The target is a TlpA family protein disulfide reductase from Telmatospirillum. The site combines a largely hydrophobic helix near its N-terminus with neighboring residues, mostly in loops, from farther along the chain.

Target sequence: MTARWKRTLLAASLLLAAGAMPAAGPVAAAEPRTLPAITFLDRDGHTVTLDAFKGKVVILDFWATWCPPCREEFPQLDAMQGHLSEKGVVVVAVSVDRGGLKAVDRFFAETHVKNLDKYYDVSGASAHSLGIDGLPTTLVLDRQGREAARYVGYISWSSPETVALLQRLLAGG

The starting design is a helical minibinder of 73 residues: SEDFDEFPELNIAEAEDVKPNFRFYKRRLKAALRALRGGDAELRREIRRLIRDIDELLRQLKAFLRYKRAEAA

This is the structural model for those sequences.
Amino acid sequence: MTARWKRTLLAASLLLAAGAMPAAGPVAAAEPRTLPAITFLDRDGHTVTLDAFKGKVVILDFWATWCPPCREEFPQLDAMQGHLSEKGVVVVAVSVDRGGLKAVDRFFAETHVKNLDKYYDVSGASAHSLGIDGLPTTLVLDRQGREAARYVGYISWSSPETVALLQRLLAGG
Amino acid sequence: SEDFDEFPELNIAEAEDVKPNFRFYKRRLKAALRALRGGDAELRREIRRLIRDIDELLRQLKAFLRYKRAEAA
């Protein structure tokens, strides 16, 4: 039986995503914004910067295995990576779990993630540098690594607005 | 204890990280309630219920952390 705290956070996230609140929409900037330098680790423990993904449209997602709305969103992100990688979109899902790669490994095995790579930052410094104060939070980056949009909280990635954004960034490349 | 059974899968560090995420969702629910002022009464009731649930869970999480820290000492 799912713990009450998990059901409560999930219910809140789904209610907000269902359009109960117009304030959760993306922050569309007139011009893309340069991000502060951040680092996180890959599955081999190597340091990764956003420069590794230049040339691609990036869906940069911050999540944790304990975060119920993050877990609800994750199948969408995995499917997107599978369908959009050949079109020049990469999903970079960075875990902020204190358990690091071990926690991510367990989650991927438990939920049968197929397409996403494993990234993590135990310190949470990367999320903090980006001003992220709640999970999940997802940034969409253009091919130059600049922030074109930010989604605070759970969203449906199949919405017309998100689809149009990704198409525009792919075209403007 | 029974009050501490709500979070059995969380260690101290995870519980510390869950706490601000509860506050994050509480802030968003309160904003939604303001935006719906004079609107759908059923939806507003549900939002208020979730806010109350989060407040109770925050109290329980605080007690859980005190217990776990004392246990670890």

All structures and binding effects here are computed rather than measured, so however plausible, they remain predictions.

## Trial 1

In binder helix 2, Y25 contacts target L9, A12, S13, L16 and P69 and hydrogen-bonds to the L135 backbone, while L29 meets target A12 and L16. What does Y25I/L29M do?

Predicted affinity is lower, so the start remains the working design. M29 keeps the leucine's contacts, but I25 reaches only target L9. Losing the tyrosine's reach and hydrogen bond is the likelier cause.

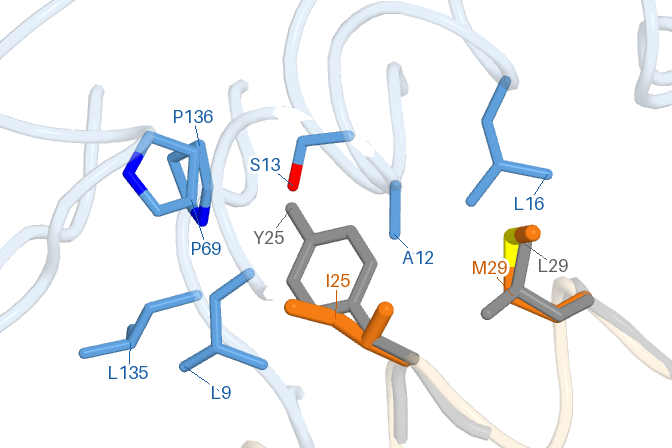
Y25I/L29M near target L9, A12, L16 and L135, with old side chains gray, new ones orange and target residues blue. These views use one predicted model apiece and draw its polar contacts as dashes; the description keeps to bonds found in a majority of the models.

## Trial 2

The binder's loop residue F7 rests on target W5, and its helix 2 residue F24 lies against target D133, G134 and V152. How does F7Y/F24R fare?

The pair is expected to hurt greatly and is dropped. The binder cannot be placed reliably, so no contacts show which substitution is responsible.

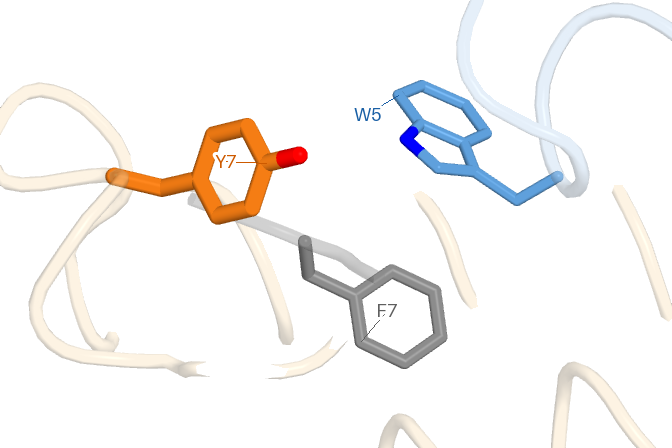
F7Y beside target W5, laid onto the earlier design's pose.

## Trial 3

In binder helix 3, L43 touches target L15 and A20, and I47 also meets target L15. What follows from L43Y/I47A?

Predicted affinity is higher, and both substitutions enter the working design. Y43 lies against target L15 and G19 and hydrogen-bonds to the L15 backbone. A47 only grazes that leucine, which binder L50 now contacts. The new hydrogen bond may outweigh the packing lost at position 47, though neither change is tested alone.

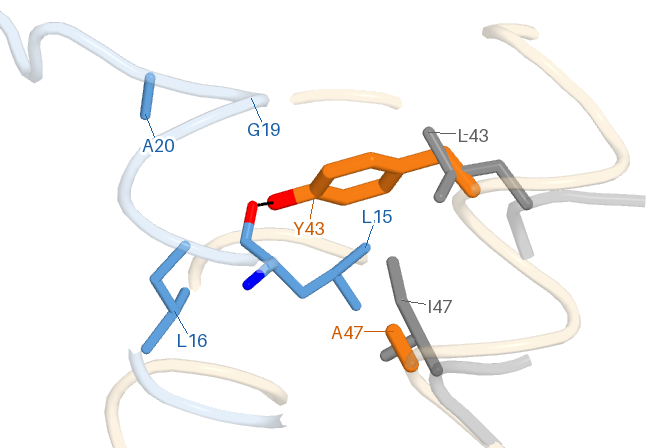
L43Y/I47A with target L15, L16, G19 and A20.

## Trial 4

Binder L29 touches target L16, while L57 in helix 3 sits against target R4, W5 and T8. What happens when L29F/L57Y makes both aromatic?

Predicted affinity falls sharply, and the leucines stay. F29 reaches target A12, L15 and L16, and Y57 keeps the same partners, but binder E9 loses its hydrogen bond to target W5 and its packing with W5 and K6. The larger rings may shift the binder along the target helix.

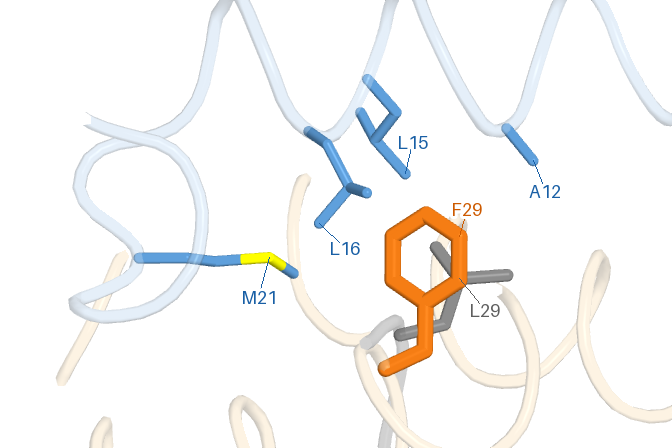
L29F among target A12, L15, L16 and M21.

## Trial 5

E9, in the binder's loop, hydrogen-bonds to target W5 and forms a salt bridge with K6. A13, in helix 2, only brushes target R98. What is the effect of E9D/A13D?

Predicted affinity is essentially unchanged, and neither substitution is kept. The shorter D9 has no lasting target contact, whereas D13 gains a salt bridge with target R98. A loss and a gain may be canceling.

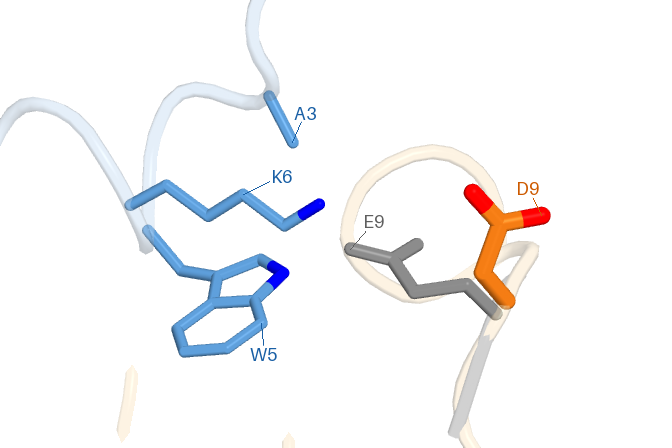
E9D near target A3, W5 and K6.

## Trial 6

Binder Y25 links the target helix to the backbone of target L135, and D53 in helix 3 pairs with target R4. Where does Y25F/D53R lead?

It leads to much lower predicted affinity and is set aside. F25 preserves the ring's packing but lacks the hydroxyl for the hydrogen bond, and R53 puts a positive charge beside target R4. Both the missing bond and the repulsion could contribute.

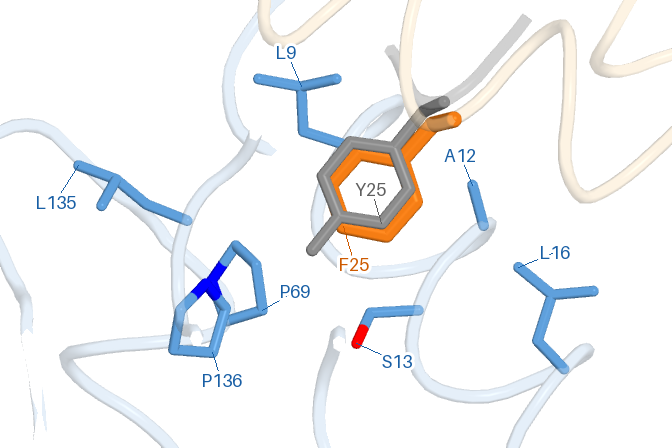
Y25F with target L9, A12, S13, L16, P69 and L135.

## Trial 7

With binder F7 against target W5, and E56 of helix 3 salt-bridged to target R4, what does F7K/E56D change?

It is expected to hurt badly, so the working design stands. D56 retains the salt bridge, but K7 leaves target W5 and only skims M1. Binder E9 also loses its hold on that tryptophan. Lost aromatic packing is the more plausible explanation.

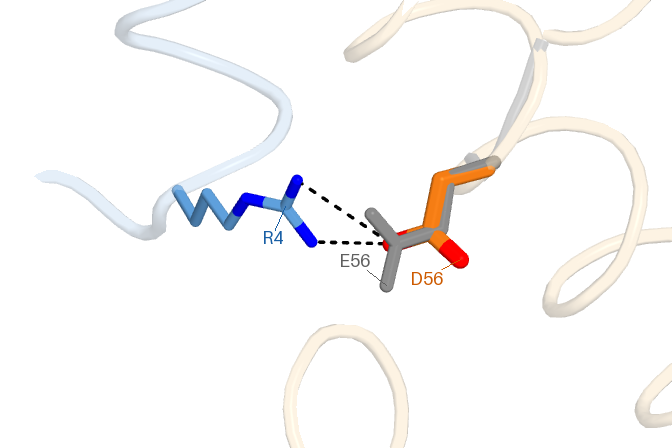
E56D beside target R4.

## Trial 8

Binder F7 and L57 both contact target W5, with L57 also meeting target R4 and T8. What if F7A/L57F removes one ring and adds another?

Predicted affinity is far lower, and the pair is discarded. No dependable bound arrangement emerges. A ring at position 57 apparently cannot replace the one at 7, and may carry its own cost.

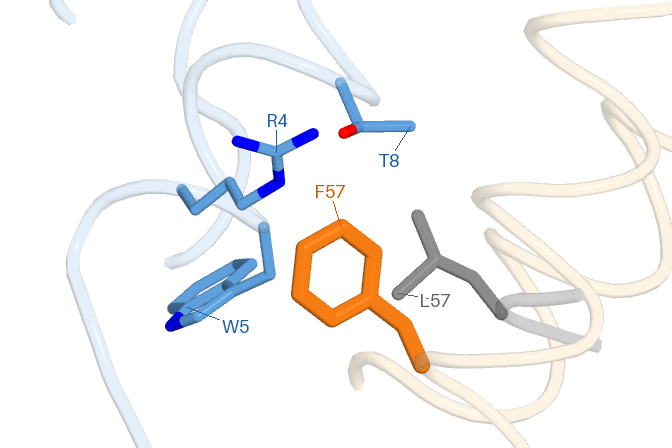
L57F with target R4, W5 and T8.

## Trial 9

E6, in binder helix 1, touches target R4 and hydrogen-bonds with W5, while binder F24 covers target D133, G134 and V152. How does E6Q/F24Y compare?

This pair is expected to hurt and is not kept. Y24 has the same partners as before. Q6 still bonds to target W5 through its own backbone, but loses the R4 contact and the bond to the W5 backbone, which may explain the decline.

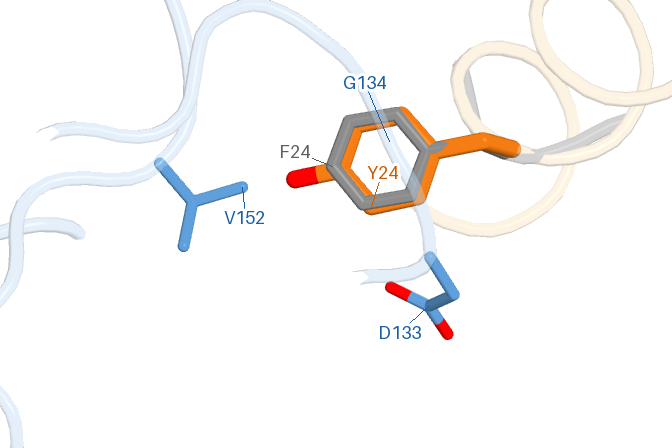
F24Y against target D133, G134 and V152.

## Trial 10

Binder F7 leans on target W5, whereas I54 in helix 3 hardly reaches target T8. What comes of F7K/I54N?

A large drop in predicted affinity rules it out, and the binder's placement is uncertain. Removing F7 is again a suspect, though a polar residue at 54 could also disturb the binder's own packing.

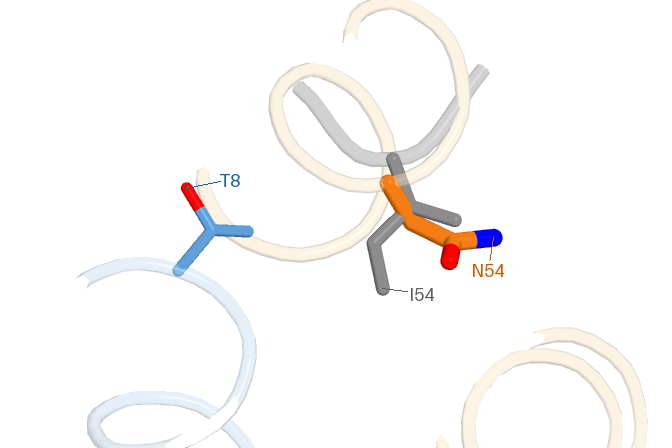
I54N near target T8, laid onto the earlier design's pose.

## Trial 11

Binder E6 contacts target R4 and W5, and binder Y43 engages target L15 and G19. What does E6D/Y43L bring?

Predicted affinity is lower, so E6 and Y43 remain. D6 makes only faint contact with target A3 and W5, and L43 touches A20 instead of bonding to the L15 backbone. The result fits a useful role for the tyrosine, but the shorter acid may share the blame.

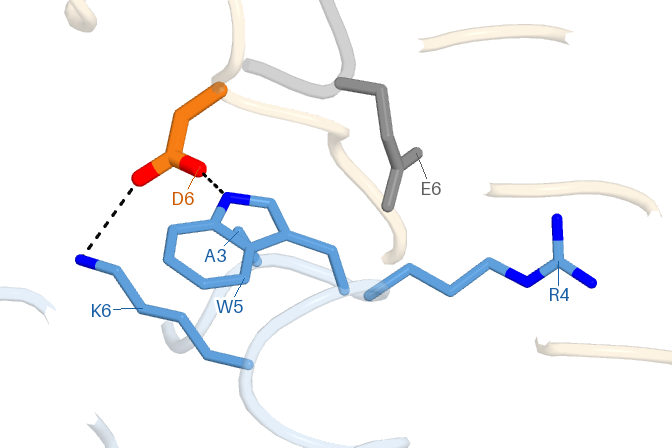
E6D near target A3, R4, W5 and K6.

## Trial 12

Binder D53 forms a salt bridge with target R4, and its neighbor I54 sits just within reach of target T8. How does D53Y/I54H turn out?

It is expected to hurt severely and is left behind. The modeled complex is too uncertain to give contacts, although tyrosine lacks the charge that pairs with target R4.

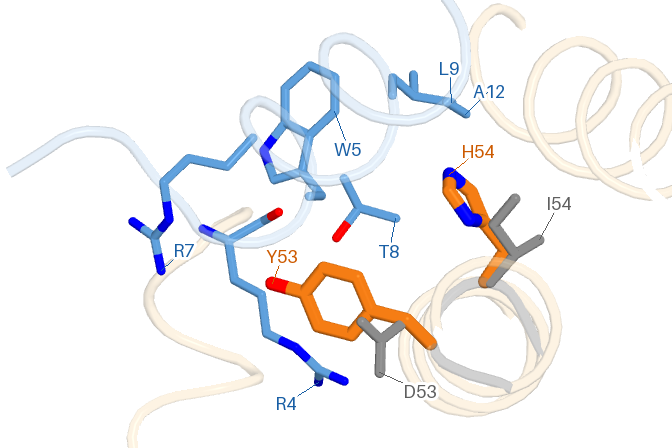
D53Y/I54H near target R4, W5, R7 and T8, laid onto the earlier design's pose.

## Trial 13

In binder helix 2, A13 lightly touches target R98, while N21 contacts target W66 and L135 and hydrogen-bonds to the L135 backbone. What happens with A13D/N21Q?

The pair is expected to help, and both join the working design. D13 forms a salt bridge with target R98. The longer Q21 keeps the asparagine's contacts, adds target G134 and bonds to the D133 backbone. Binder Y25 also gains a hydrogen bond to target S13. Either substitution may contribute, and unlike in trial 5, the salt bridge comes without sacrificing binder E9.

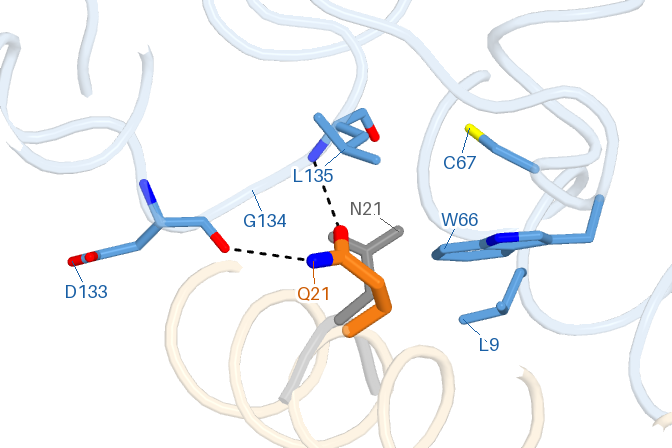
N21Q among target W66, D133, G134 and L135.

## Trial 14

R28, in binder helix 2, lies against target L16 and V152 and hydrogen-bonds to the V152 backbone. Binder E56 pairs with target R4. What does R28L/E56D do?

Predicted affinity is much lower, and the working design stays. There is no trustworthy structure to read. Since D56 holds its salt bridge in trial 7, suspicion falls on leucine, whose side chain cannot donate arginine's hydrogen bond.

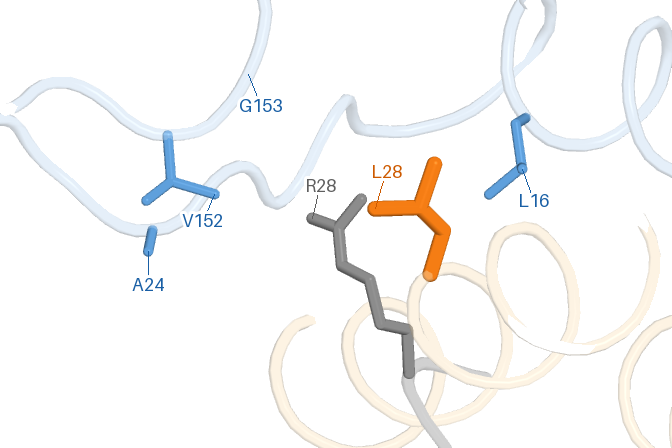
R28L with target L16, A24, V152 and G153.

## Trial 15

Binder Q21 bonds to the backbones of target D133 and L135, and E46 in helix 3 touches target L15. What results from Q21E/E46D?

The substitutions are expected to hurt, and neither is adopted. D46 still meets target L15, but E21 loses the bond to target D133. A likely reason is that a carboxylate, unlike an amide, cannot donate a hydrogen bond to a backbone carbonyl.

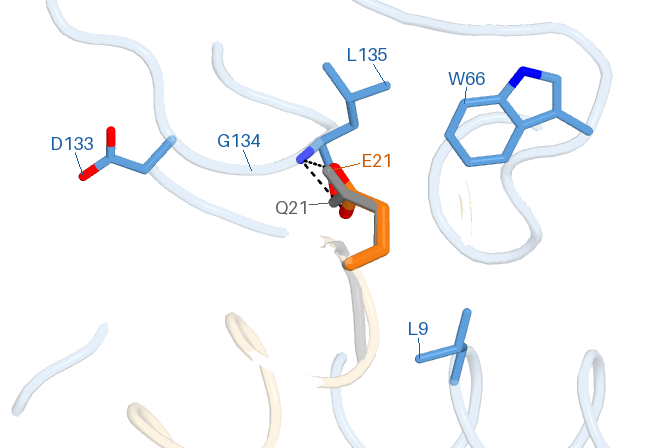
Q21E beside target W66, D133, G134 and L135.

## Trial 16

Binder R28 spans target L16 and V152, and binder L57 meets target R4, W5 and T8. How does R28F/L57F fare?

Predicted affinity drops steeply, and the pair is rejected. The binder's position is unresolved, so the cause is open: F28 lacks a side-chain hydrogen-bond donor, and F57 may be too bulky.

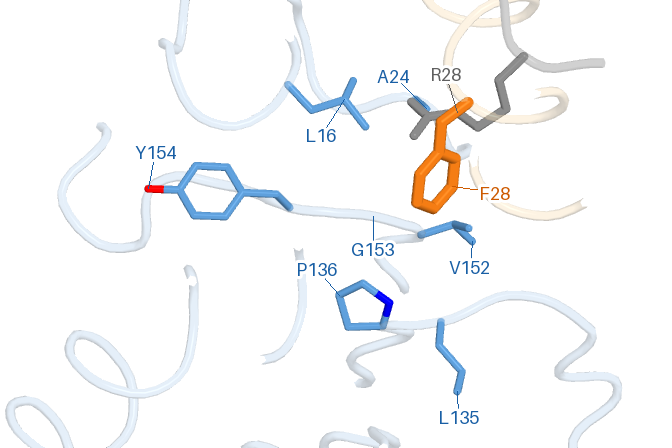
R28F near target L16, L135, V152 and Y154.

## The resulting design

The best design overall comes from trial 13 and carries A13D/N21Q/L43Y/I47A, with higher predicted affinity than the start.

Its sequence: SEDFDEFPELNIDEAEDVKPQFRFYKRRLKAALRALRGGDAEYRREARRLIRDIDELLRQLKAFLRYKRAEAA

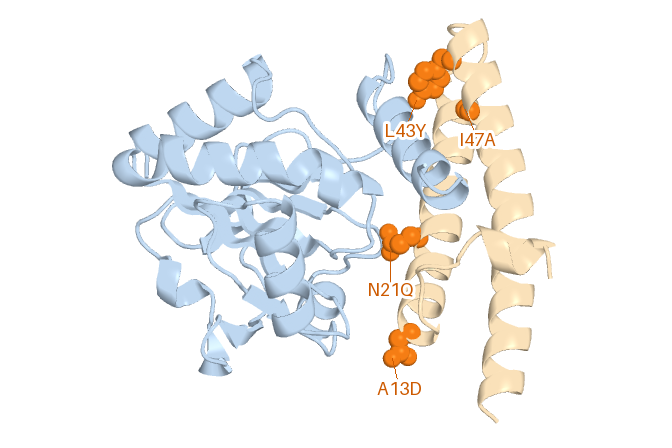
The whole final complex, with the target pale blue, the binder pale orange and side chains that differ from the start as orange spheres.

What does this target want from a binder? Because substitutions come in pairs, each positional preference is an inference. The predictions favor a hydrophobic face along the target's N-terminal helix: binder F7, L10, V18, F22 and L57 around target W5, followed by binder Y25, L29 and L50. They also favor acids opposite the target's basic residues, with binder E9 at target K6, binder D53 and E56 at target R4, and binder D13 and D17 at target R98. At binder positions 6 and 9, glutamate keeps contacts that aspartate loses.

Side chains that both pack and donate hydrogen bonds to the target backbone also appear favored: binder Q21 to target D133 and L135, Y25 to target L135, R28 to target V152, and Y43 to target L15. The predictions argue against removing those donors, replacing binder F7, putting an aromatic ring at 57, making 54 polar, or giving up the negative charge at 53.